A tryptophan sits on a loop of our target, with helices nearby offering hydrophobic side chains and a scattering of acidic ones. This is the site our binder faces. The target is a YecA family protein from Ignavibacteriota, possibly just one domain of it, and the binder is a nanobody of 114 residues.

Here is the target: MNTPLTLEDRLALAERMDDLMDEVDAGWSVPVMEGFFMALALAPEPPDVSAWIGEAVPTASLTPEEATSLTSLVMQLHTDVHDFLHNEDSEWVPLFAHTEPMDTALTALGFVQGMEHFAKVQWKMFTKEHAKTASTIRTVADYALEDGKVSADQFEIAEKKFMECVFEVVAFG

And here is the starting nanobody: QVQLVESGGGLVQAGGSLRLSCAASGSDLSSFYAGWYRQAPGKQRELVAAIFMGTFISYADSVKGRFTLSRDNAKNTVYLQMNSLKPEDTAVYYCNVYASSSYWGQGTQVTVSS

A model of the two together, with the target as the first chain:
Amino acid sequence: MNTPLTLEDRLALAERMDDLMDEVDAGWSVPVMEGFFMALALAPEPPDVSAWIGEAVPTASLTPEEATSLTSLVMQLHTDVHDFLHNEDSEWVPLFAHTEPMDTALTALGFVQGMEHFAKVQWKMFTKEHAKTASTIRTVADYALEDGKVSADQFEIAEKKFMECVFEVVAFG
Amino acid sequence: QVQLVESGGGLVQAGGSLRLSCAASGSDLSSFYAGWYRQAPGKQRELVAAIFMGTFISYADSVKGRFTLSRDNAKNTVYLQMNSLKPEDTAVYYCNVYASSSYWGQGTQVTVSS
Repeated sequence: MNTPLTLEDRLALAERMDDLMDEVDAGWSVPVMEGFFMALALAPEPPDVSAWIGEAVPTASLTPEEATSLTSLVMQLHTDVHDFLHNEDSEWVPLFAHTEPMDTALTALGFVQGMEHFAKVQWKMFTKEHAKTASTIRTVADYALEDGKVSADQFEIAEKKFMECVFEVVAFG
Repeated sequence: QVQLVESGGGLVQAGGSLRLSCAASGSDLSSFYAGWYRQAPGKQRELVAAIFMGTFISYADSVKGRFTLSRDNAKNTVYLQMNSLKPEDTAVYYCNVYASSSYWGQGTQVTVSS
């Protein structure tokens, strides 16, 4: 049985992935991974792991030992997020709950992009039938674009509702 | 510190083609998200095409089959090949890249005459 990553494990992973993005222009941030993995957990036909793992973990830039270690951690995170969305008894929370509000925006961006790519029909139907909830999720994601179209006040209100809105998508099925 | 240089816009007849380029300068681009948006007069900015997490490409329904997004990491550049252009494609096209922060280009005008 694999044990869920601890908060310390996830913070250390997040720091290492951010360092890799700076060092070799590759790899994904953990907040983005978590949002993407939420979308995969909802997708009727999620991609095979081989389609994305090489972009998430830039193994060619790593020793074999570190590549194996980071890949194992990312795969466990993928499982932890899936279990979080599908098991009501989970005490897991997204990493942004322990960091900063911009990480919520990044998680929302990963979620929206994952939904649009791998759950497009479901997302389109949800957006039509639950437009306000979908707009709230989109507002949080759009804040990450930093184009000034989402004010700090709008973001603050929307980001506090983000996970409630995600669970509405989960319930929509 | 990161600057995006857009090029390739202009005037073209309907049915024609243009290739937009967005080159990053100032530092190496580390990106999980890069894309093209467009804004026509009096309309909201809309997503045209994006590459997400390095590998996943999506397109607006209105451009599928006509536009192709690509990225050349060695040149730190994102491209939008626009074929079979229509007058309704007329807009200012903006490059957007997310790395450690979000960066936007200044926009390039595309005008498609009938």

Every structure and every effect on binding that follows is calculated, not measured. Numbering runs sequentially along each chain, with no antibody scheme.

At the outset, the binder's Met53 and Phe56, in CDR2, lie against that tryptophan, the target's Trp28. CDR1 reaches the target's Val32, Leu106 and Leu109, and CDR3 meets its Leu145. We mutate the binder and compare each variant with the working design, the best we have so far.

## Variant 1: S31A

Ser31, in CDR1, has no lasting contact with the target. Changing it to alanine gives a poorer predicted binder. The variant cannot be placed reliably on the target, so we have no contacts to explain why. Serine stays.

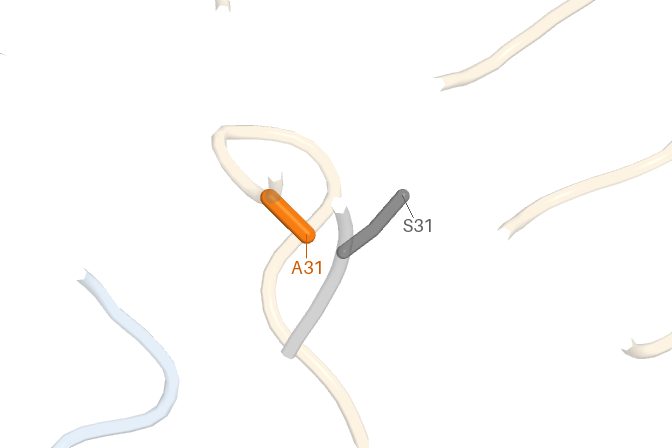
S31A has no target residue near enough to draw; in these close-ups the old side chain is gray, the new one orange and target residues blue. These views use one predicted model apiece and draw its polar contacts as dashes; the discussion ignores those that don't recur across predictions.

## Variant 2: D28G

The binder's Asp28, also in CDR1, sits close to the target's Asp25, acid beside acid. Glycine here is predicted to stabilize the complex. Its backbone hydrogen-bonds to Asp25, so it probably both removes a repulsion and lets the loop approach. D28G enters the working design.

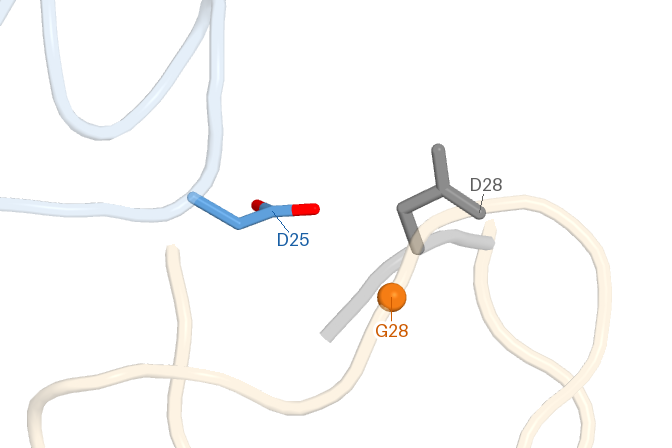
D28G with the target's Asp25.

## Variant 3: F52L

In CDR2, Phe52 rests on the target's Leu109, Gln113 and Leu145. With leucine, predicted binding is essentially unchanged. The smaller side chain lets go of Leu145 but holds the other two, which seems enough in this setting. We keep phenylalanine.

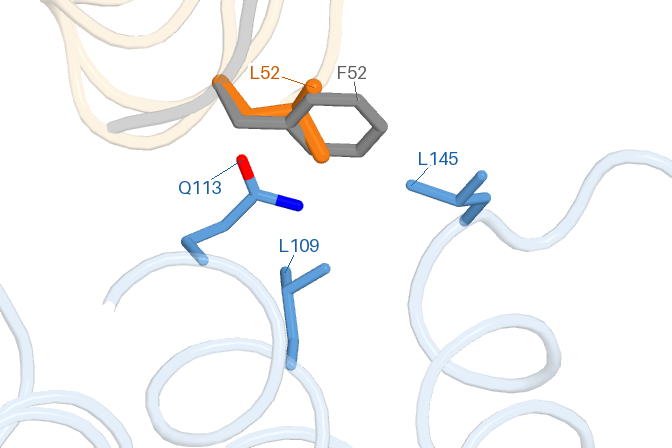
F52L with the target's Leu109, Gln113 and Leu145.

## Variant 4: S27V

Ser27, in CDR1, only grazes the target's Asp25. The valine variant is a better predicted binder. Valine makes equally light contact, while the binder's Tyr33 gains a hydrogen bond to the backbone of the target's Leu145. The benefit may therefore be indirect, through how the loop sits. We carry S27V forward.

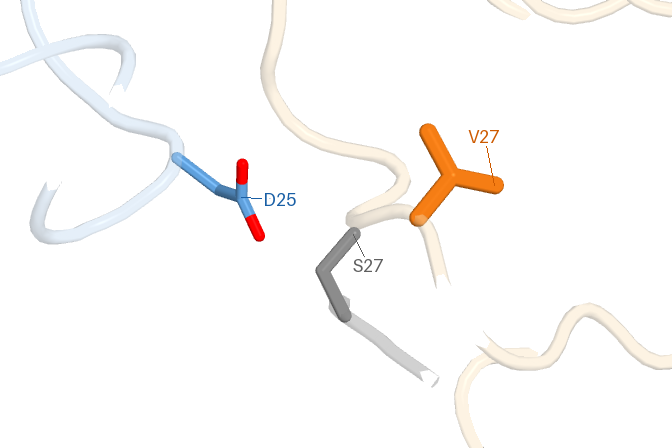
S27V with the target's Asp25.

## Variant 5: G54T

Gly54, in CDR2, brushes the target's Glu55. Threonine is predicted to impair binding severely, and no dependable binding arrangement emerges. Perhaps the loop needs a backbone shape that glycine allows, or has no room for a branched side chain. Glycine remains.

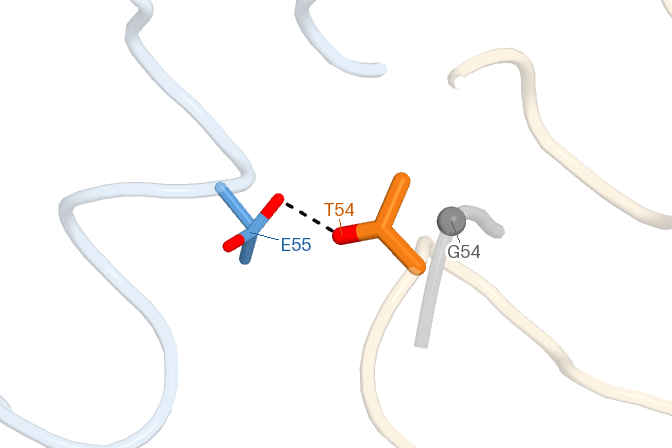
G54T with the target's Glu55.

## Variant 6: T55E

Next door, the binder's Thr55 leans on the target's Glu55. A glutamate in its place is predicted to destabilize the complex. Two negative charges now sit close together, and their repulsion is the likely cause. We stay with threonine.

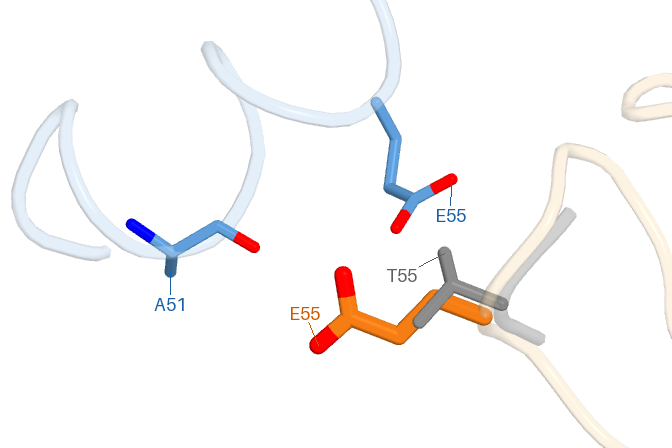
T55E with the target's Ala51 and Glu55.

## Variant 7: S31A

We return to Ser31, which now lightly touches the target's Asp25 in a design carrying S27V/D28G. This time alanine is predicted to improve binding. Ala31 forms a backbone-to-backbone hydrogen bond with Asp25. Presumably the earlier mutations have positioned CDR1 to make that bond possible, which shows how a mutation can depend on its neighbors. S31A joins the working design.

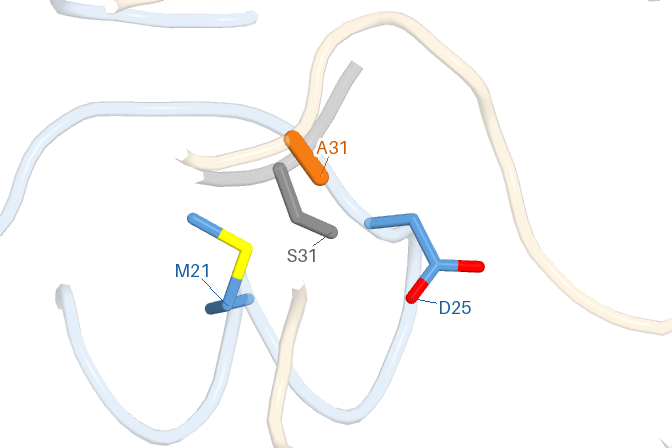
S31A with the target's Met21 and Asp25.

## Variant 8: V27I

The binder's Val27 just reaches the target's Asp25. Lengthening it to isoleucine makes a poorer predicted binder. The contact stays marginal, as it does with serine and valine, so contacts do not explain the preference. Valine is retained.

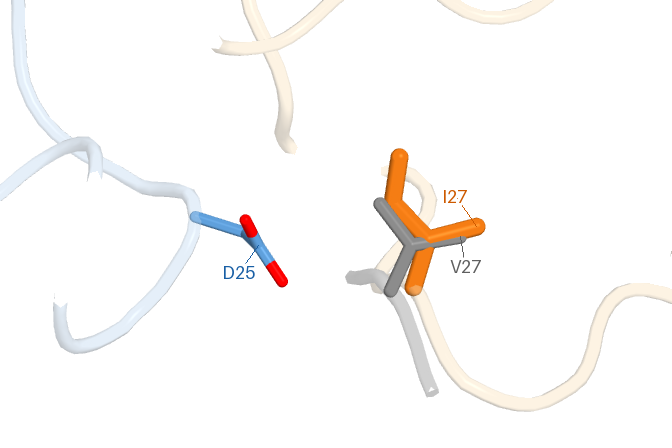
V27I with the target's Asp25.

## Variant 9: F56Y

Phe56, in CDR2, nestles among the target's Trp28, Phe36, Gln113, His117 and Phe118. Tyrosine adds only a hydroxyl, yet it is predicted to destabilize the complex greatly. The ring loses Trp28 and Gln113, and the binder's Met53 loses the target's Gly110. New contacts from the binder's Ser102 and Trp104 to the target's Glu146 and Asp147 do not compensate. This largely aromatic pocket probably accommodates a polar group badly, so phenylalanine stays.

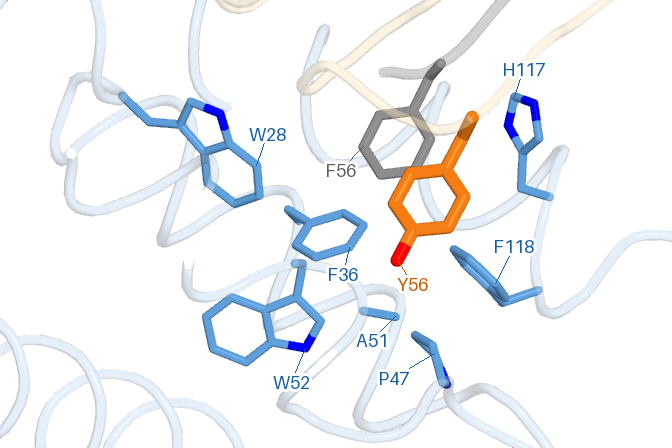
F56Y with target residues including Trp28, Phe36, His117 and Phe118.

## Variant 10: A31R

Back in CDR1, Ala31 shares its backbone hydrogen bond with the target's Asp25. The arginine variant is a far poorer predicted binder. Arginine does form salt bridges with the target's Asp22 and Asp25 and a hydrogen bond to the backbone of Met21, and the binder's Arg71 pairs with the target's Glu55. But the backbone bond to Asp25 disappears, and the binder's Phe32 leaves the target's Leu109 for Met21 and Ser29. The long side chain seems to displace the loop at a cost that charge pairing cannot repay. We keep alanine.

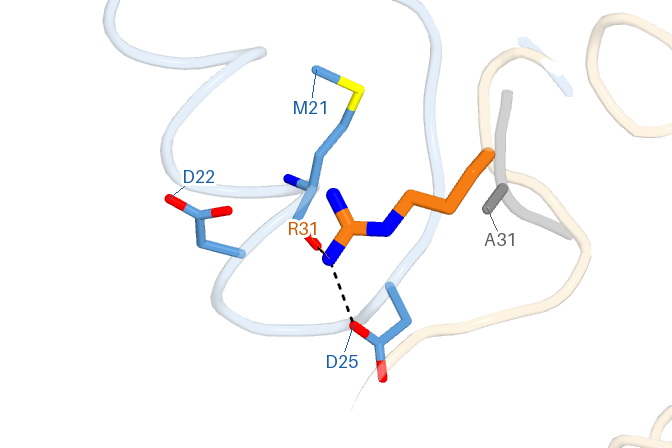
A31R with the target's Met21, Asp22 and Asp25.

## Variant 11: F52L

Phe52 still touches the target's Leu109, Gln113 and Leu145, and we try leucine again, now with S27V/S31A present. Here it is predicted to impair binding. Leucine holds only Gln113, and the binder's Ile57 loses a backbone hydrogen bond to the target's His117. Earlier, leucine also reached Leu109, which may be why it was tolerated then. Phe52 stays.

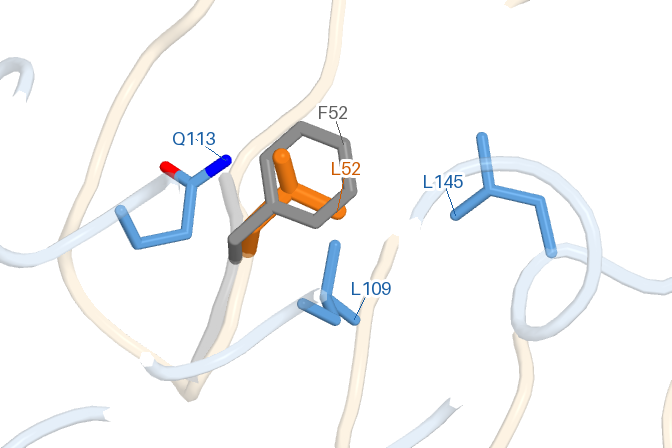
F52L with the target's Leu109, Gln113 and Leu145.

## Variant 12: Y33F

Tyr33, in CDR1, lies against the target's Leu145 and hydrogen-bonds to its backbone. Removing the hydroxyl yields a better predicted binder. Phenylalanine gives up the bond but keeps the packing, and the binder's Met53 gains contact with the target's Leu109. The hydroxyl may barely have repaid the cost of shedding its water, and the hydrophobic surfaces may fit more closely without it. We adopt Y33F.

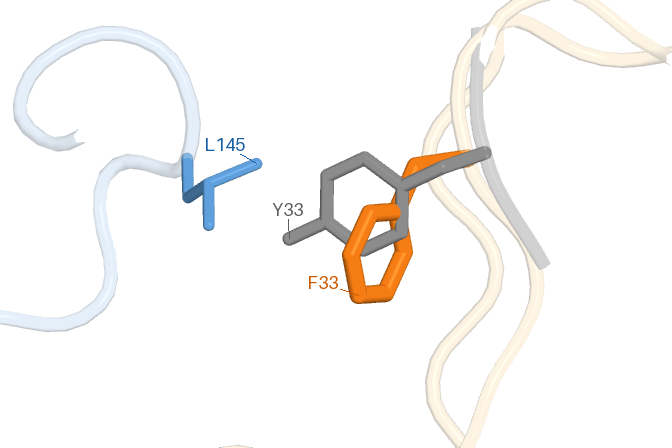
Y33F with the target's Leu145.

## Variant 13: Y98G

In CDR3, Tyr98 covers the target's Leu145 and Glu146 and hydrogen-bonds to the latter. Cutting it back to glycine is predicted to destabilize the complex. The position no longer holds the target, and the binder's Phe56 slips off the target's Gln113. Both the ring and its hydrogen bond vanish, so either could account for the loss. Tyrosine is kept.

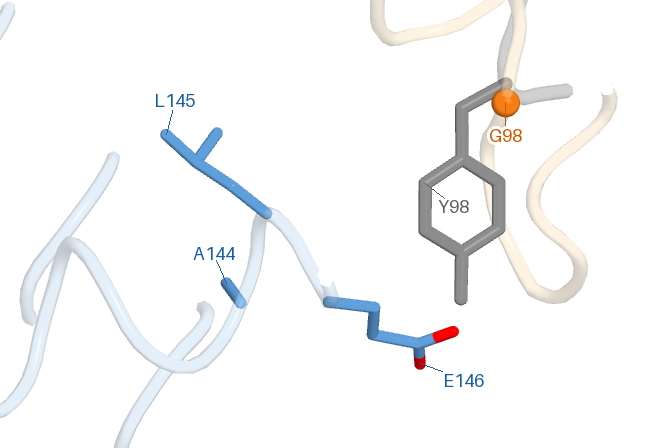
Y98G with the target's Ala144, Leu145 and Glu146.

## Variant 14: S58K

Ser58, in CDR2, skims the target's Gln113, Glu116 and His117. Lysine is predicted to impair binding sharply. It forms a salt bridge with Glu116 but also approaches the target's positively charged Arg138. Despite some new contacts from CDR1 and the CDR3 end, the binder's Met53, Phe56 and Ala99 lose the target's Leu109, Gln113 and Asp25, respectively. Repulsion and added bulk plausibly shift the whole binder. Serine remains.

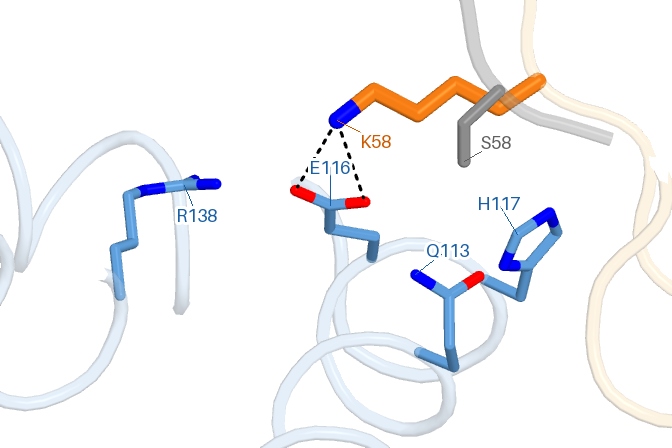
S58K with the target's Gln113, Glu116, His117 and Arg138.

## Variant 15: S100G

Ser100, in CDR3, sits against the target's Asp22. With glycine, we get a much poorer predicted binder. That contact goes, and the binder's Met53, Phe56 and Ala99 again come away from the target's Leu109, Gln113 and Asp25. A more flexible CDR3 may brace the interface less well. We leave serine in place.

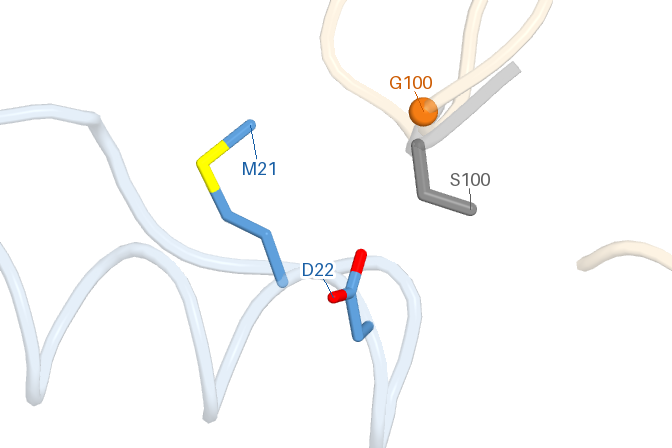
S100G with the target's Met21 and Asp22.

## What this target wants

The best design is variant 12, carrying S27V/D28G/S31A/Y33F, all in CDR1. It is a far better predicted binder than the start, and its interface is modelled with confidence.

Its sequence is: QVQLVESGGGLVQAGGSLRLSCAASGVGLSAFFAGWYRQAPGKQRELVAAIFMGTFISYADSVKGRFTLSRDNAKNTVYLQMNSLKPEDTAVYYCNVYASSSYWGQGTQVTVSS

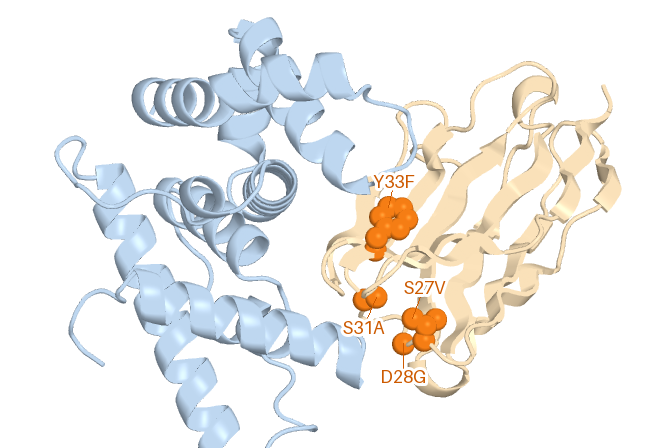
The whole final complex, with the target pale blue, the binder pale orange and the side chains that differ from the start as orange spheres.

The predictions favor a hydrophobic center. The binder's Phe56 fills the pocket by the target's Trp28, Phe36 and Phe118, and its Phe52 and Phe33 meet the target's Leu145. Phenylalanine is preferred to tyrosine at binder positions 33 and 56, and is a safer choice than leucine at 52. The binder's Met53 and Phe32 also pack extensively, though neither is varied here.

Beside the target's Asp25, the predictions favor small, uncharged residues that let the CDR1 backbone make the hydrogen bonds: Gly28 and, once Val27 and Gly28 are in place, Ala31. Around the edges, they favor keeping the binder's Gly54, Thr55 and Ser58, with its Tyr98 on the target's Glu146 and its Ser100 on the target's Asp22.

They argue against acids facing the target's Asp25 or Glu55, and against trimming those CDR3 contacts to glycine. They also argue against arginine at binder position 31 and lysine at 58, where salt bridges form but hydrophobic packing is lost and predicted binding falls steeply.